# Shaping a minibinder against a phospholipase D-like domain

The target is a phospholipase D-like domain-containing protein from Methylobacter, and the sequence used may be just one domain of it.

Target sequence: MPPLSAFQVAEANIRLLSGDDWAPWFVQQVDQALTSIHLSIYMISDHWRSPEVGKLNLVDSLVKAGLRGLTCRCIIDQPHNLNRRIPFNTKAARKLQAAGWKIRIMPTGKTLHEKILLLDKQLVVIGSHNISKASAISNFDTSLAVDSAALAERIYRQFWQRWRVAVPFVADVWLR

Starting design: SDDDDSDDDEALEKLIKEMLSESGEGDDDDKRKQYRAAYNMIKDKLGDGSLAEILAIMKDVMEEMIEDDREMEEELEEQ

This 79-residue minibinder meets the target mainly through its second and third helices. Helix 2 lies along the target's C-terminal stretch, from R164 to W174. Helix 3 runs past target P168, K102 and R104 to the helix bearing Y156, F159, W160 and W163.

All structures and binding outcomes here are computed predictions, with nothing measured. Each candidate is compared with its parent, the best design so far. Edits always name binder residues.

## The acidic face of helix 3

What does D68Y do to a position that packs on target K102 and forms a salt bridge with it? Predicted binding is essentially unchanged, and the parent stays. Tyrosine keeps the packing without the charge pair, while a new salt bridge from binder E71 to target R73 may compensate.

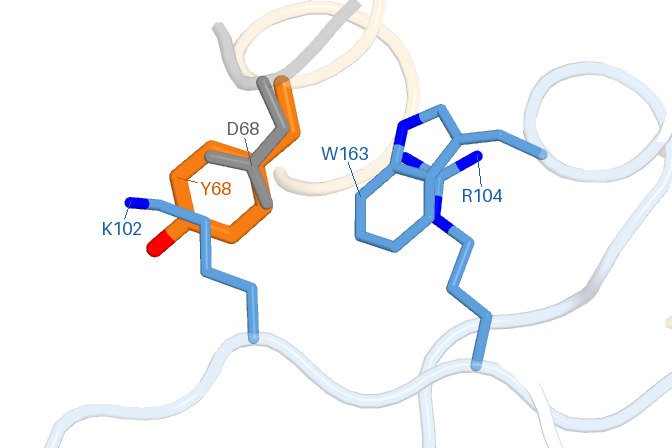
D68Y is shown with target K102, R104 and W163; in close-ups the old side chain is gray, the new one orange and target residues blue. Dashes in these pictures mark polar contacts in a single prediction; some don't hold up in repeat predictions, and the text doesn't count them.

How does D68E fare at the same K102 contact? It is predicted to boost binding and becomes the parent. Glutamate keeps the salt bridge, adds one to target R104 and packs on target W163. The extra length probably seats the acid more comfortably among these neighbors.

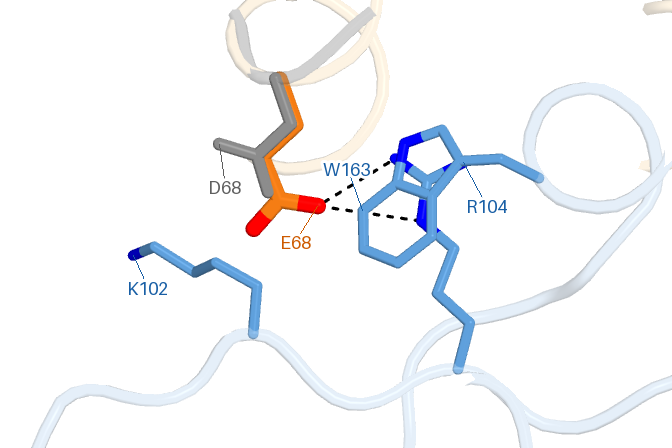
D68E is shown with target K102, R104 and W163.

What follows from E73L+E75R? Binder E73 packs on target W160, while E75 pairs with target R73 and K121 and hydrogen-bonds to Y156. The candidate is predicted to diminish binding sharply and is dropped. L73 still touches W160, but R75 keeps only packing on Y156. Placing a positive charge near two basic residues is the likelier cause, though neither edit is tested alone.

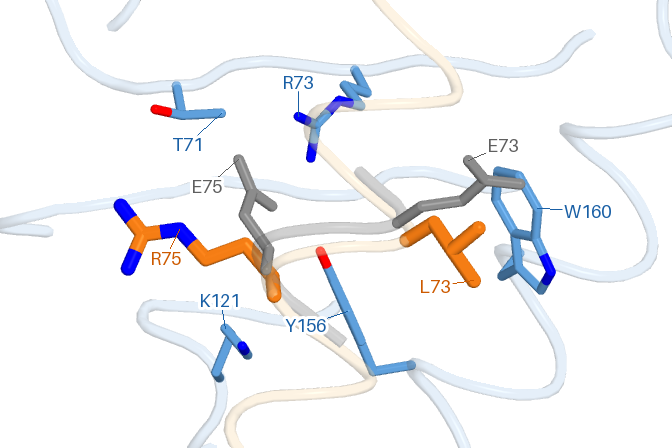
E73L+E75R is shown with target T71, R73, K121, Y156 and W160.

## Helix 2 and the target's aromatic patch

How does M41Q affect a helix 2 residue resting on target I105, V167 and W174? The edit is predicted to diminish binding, so methionine stays. Glutamine touches only W174, suggesting that its polar amide suits this greasy surface poorly.

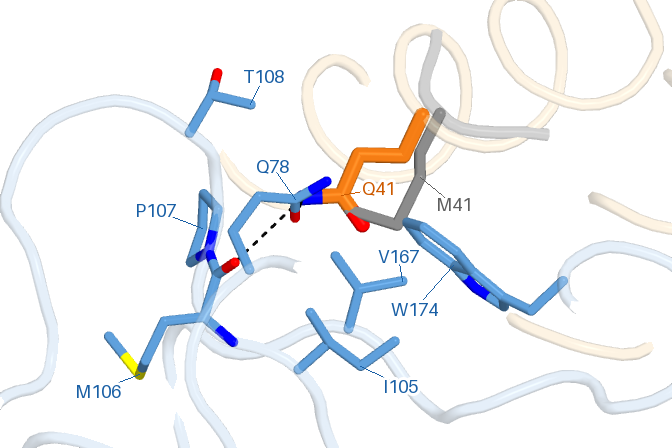
M41Q is shown with target Q78, I105, M106, P107, T108, V167 and W174.

What comes of Q34N+M72F? Binder Q34 hydrogen-bonds to the backbone of target R164 and A166 and packs on V165. Binder M72 sits among target R73, Y156, F159, W160 and W163. Together the edits are predicted to boost binding, and both carry forward. N34 loses the A166 bond but keeps the rest, and F72 meets the same neighbors as methionine. A flat ring plausibly fits this aromatic patch better, but the credit cannot be divided.

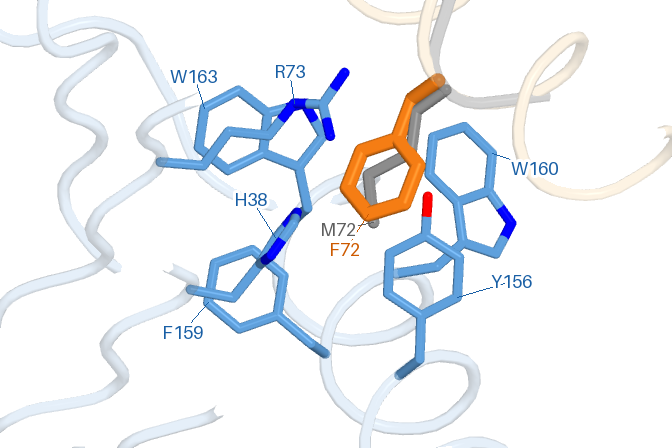
M72F is shown with target H38, R73, Y156, F159, W160 and W163.

What about A38V+F72Y+L76A? Binder A38 touches target V167, F72 occupies the aromatic patch, and L76 covers target Y156, R157 and W160. This combination is predicted to diminish binding greatly and is set aside. V38 still meets V167, and Y72 adds contact with target H38 and hydrogen bonds to the backbone of Y156 and W160. A76, however, only grazes Y156. Lost leucine packing or an awkwardly buried hydroxyl could each be responsible.

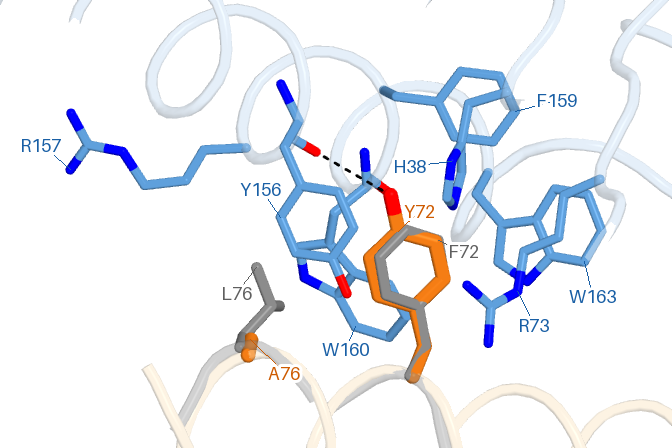
F72Y+L76A is shown with target H38, R73, Y156, R157, F159, W160 and W163.

What happens with D30E, where the parent's aspartate now scarcely reaches target R164? The edit is predicted to boost binding and is kept. E30 forms a salt bridge with R164, probably because the longer side chain spans the gap more easily.

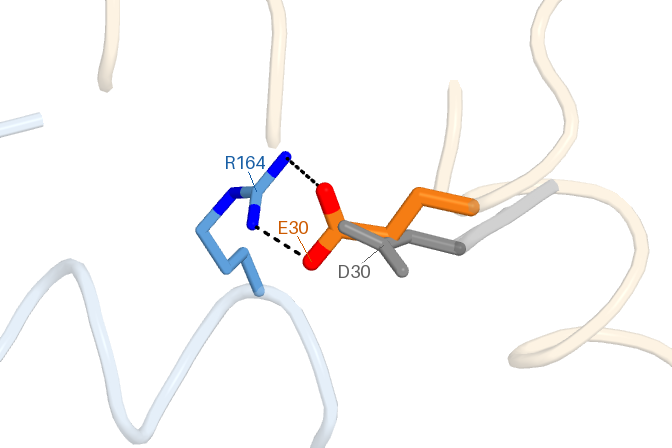
D30E is shown with target R164.

How does N34R+F72E turn out, given that N34 holds the backbone of target R164 and F72 lies among the aromatics? It is predicted to diminish binding severely, and the parent stands. No reliable bound arrangement emerges, so new contacts cannot be read. Burying an acid in the patch is plausibly costly, as is bringing arginine near target R164.

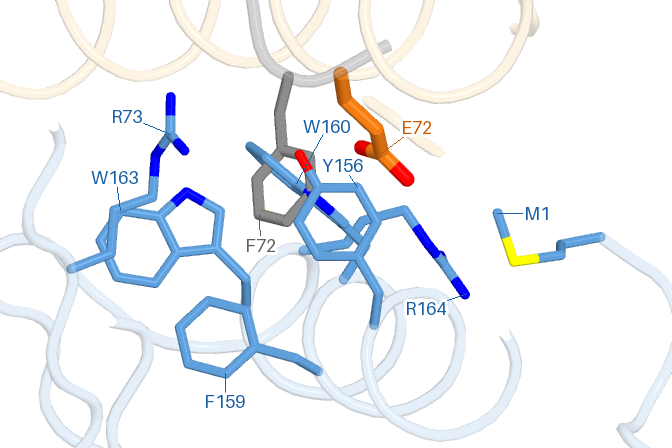
F72E is shown with target M1, R73, Y156, F159, W160, W163 and R164.

What is the effect of E53L+E64Q+F72H? Binder E53 pairs with target R176, E64 packs on target P168, and F72 sits in the patch. A large drop in predicted binding rules this candidate out. Q64 keeps its contact, but L53 has no steady partner and H72 touches only W160. The lost salt bridge and the reduced packing may both contribute.

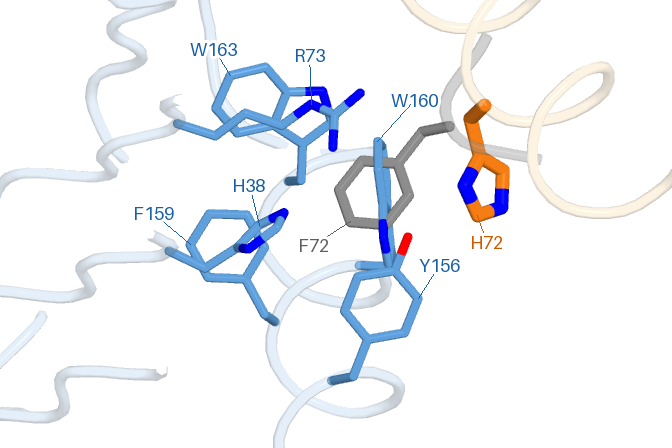
F72H is shown with target H38, R73, Y156, F159, W160 and W163.

## Around the rim of the interface

Where does K45R+E68D+E75L lead? Binder K45 packs on target V173 and W174, E68 engages target K102 and R104, and E75 bonds to target R73 and Y156. The set is predicted to diminish binding and is not kept. R45 gains backbone hydrogen bonds to V173 and W174 but approaches the like charge of target R84. D68 pairs with both K102 and R104, while L75 trades its polar bonds for packing on target Y156 and W160. Repulsion, lost bonds or the shorter acid could each play a part.

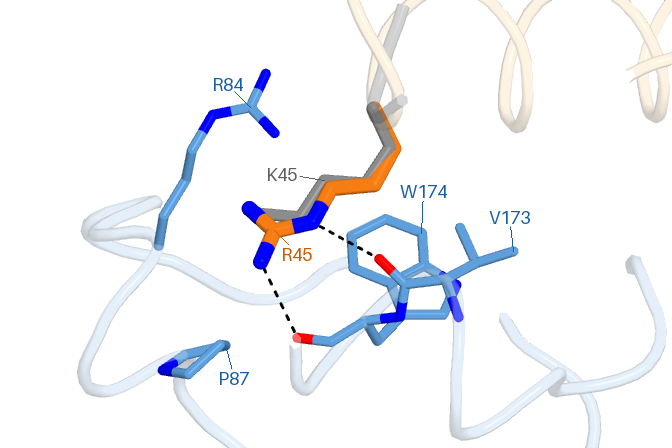
K45R is shown with target R84, P87, V173 and W174.

What does D8A+G47P+E64T bring, when only E64 has a steady contact, with target P168? The trio is predicted to boost binding and becomes the parent. T64 still packs on P168, A8 and P47 have no steady partners, and binder E68 regains target W163. The contacts do not clearly explain the gain, though proline might stiffen the loop between helices 2 and 3.

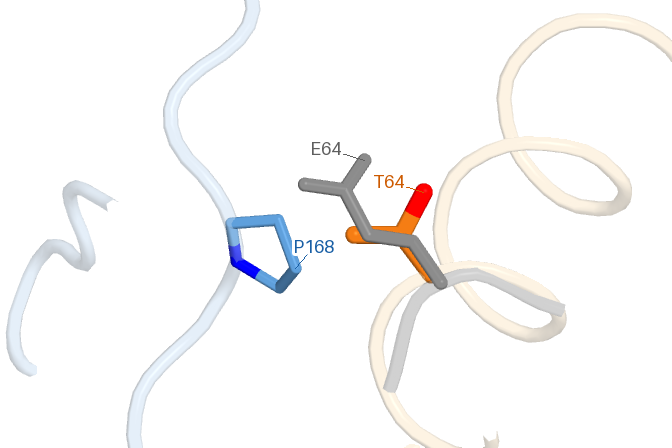
E64T is shown with target P168.

## Along helix 3 toward its tip

How does D69L alter a position that pairs with target R104, hydrogen-bonds to W163 and packs on W160? Leucine is predicted to diminish binding, so aspartate remains. L69 packs on target W160 and R164 but makes no polar bonds, which probably leaves R104 less well satisfied.

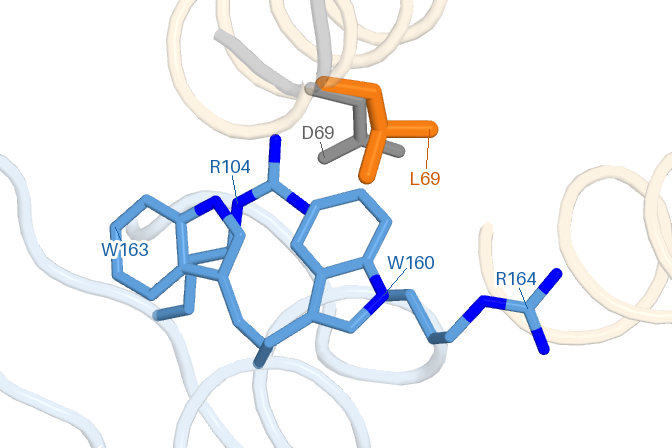
D69L is shown with target R104, W160, W163 and R164.

What does F72H do on its own to the phenylalanine's seat in the aromatic patch? It is predicted to diminish binding steeply and is discarded. Histidine hydrogen-bonds to target Y156 and packs on Y156 and W160, but loses R73, F159 and W163. With the edit isolated, the inference is firmer: a smaller, more polar ring fills this site poorly.

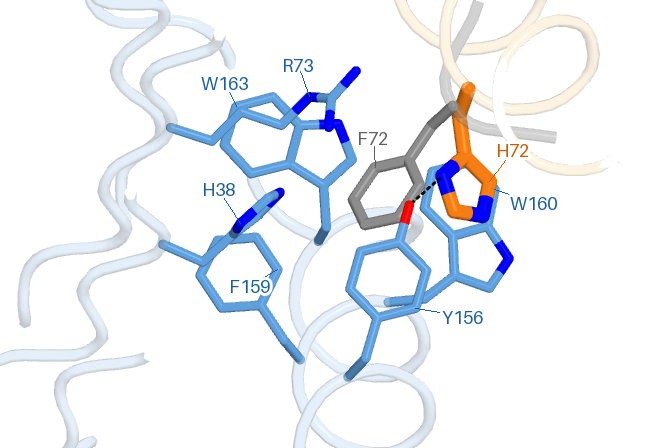
F72H alone is shown with target H38, R73, Y156, F159, W160 and W163.

What about E25A+E78L, at a loop position and a helix 3 position that both lack steady target contacts? Predicted binding holds level, and the parent is retained. Neither new side chain engages the target, which likely explains the indifference.

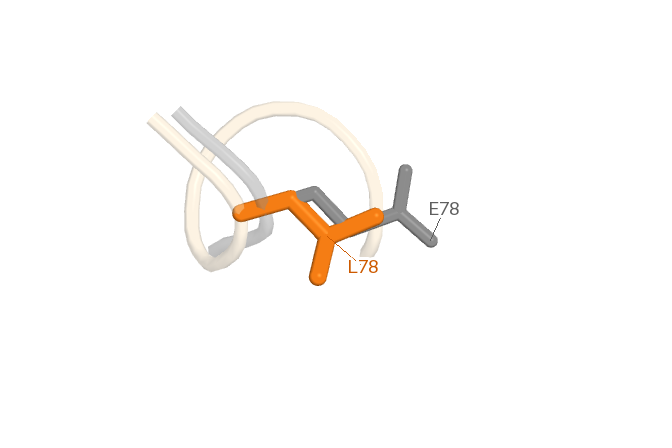
E78L is shown, with no target residue near enough to draw.

How does D69N compare with the aspartate that contacts target R104, W160 and W163? Binding is predicted to stay about the same, so the edit is not adopted. Asparagine hydrogen-bonds to R104 and the backbone of target R164, and packs on W160 and R164. Set beside leucine, this suggests that polar bonding matters more here than charge.

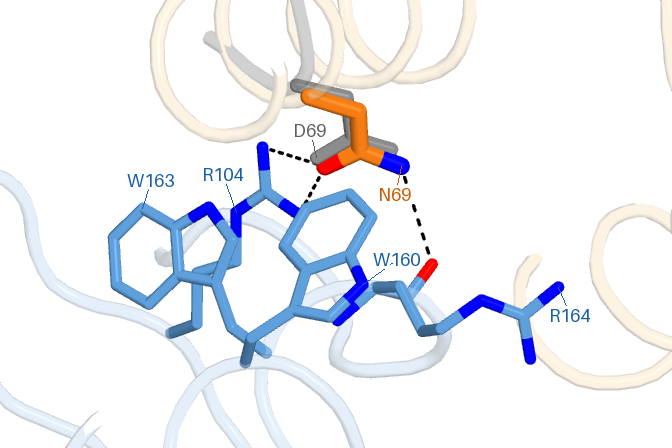
D69N is shown with target R104, W160, W163 and R164.

## What this target wants

The best design carries D8A+D30E+Q34N+G47P+E64T+D68E+M72F. It is predicted to bind far better than the start, with a confidently modelled interface.

Final design: SDDDDSDADEALEKLIKEMLSESGEGDDDEKRKNYRAAYNMIKDKLPDGSLAEILAIMKDVMETMIEEDREFEEELEEQ

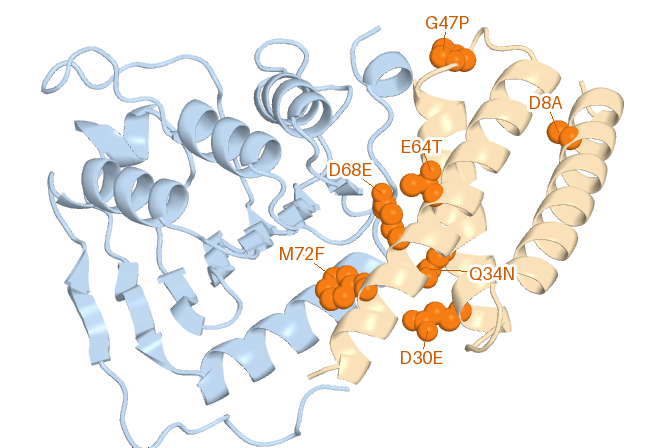
The whole final complex is shown with the target pale blue, the binder pale orange and side chains that differ from the start as orange spheres.

The predictions favor two hydrophobic anchors. Binder position 72 suits a large nonpolar side chain, with phenylalanine the leading choice against target Y156, F159, W160 and W163, and L76 packing alongside. Position 41 suits methionine against target I105, V167 and W174.

Around these anchors, the predictions favor partners for the target's basic residues: glutamate at binder position 30 for R164, glutamate at 68 for the K102 and R104 region, and aspartate or asparagine at 69 for R104. Binder E53 and E75, which pair with target R176 and R73, also seem worth keeping, though they change only in combination with other edits.

The clearest things to avoid are histidine at 72, glutamine at 41 and leucine at 69. Combined edits also caution, less firmly, against an acid or tyrosine at 72, a small residue at 76, and arginine near the target's own positive charges.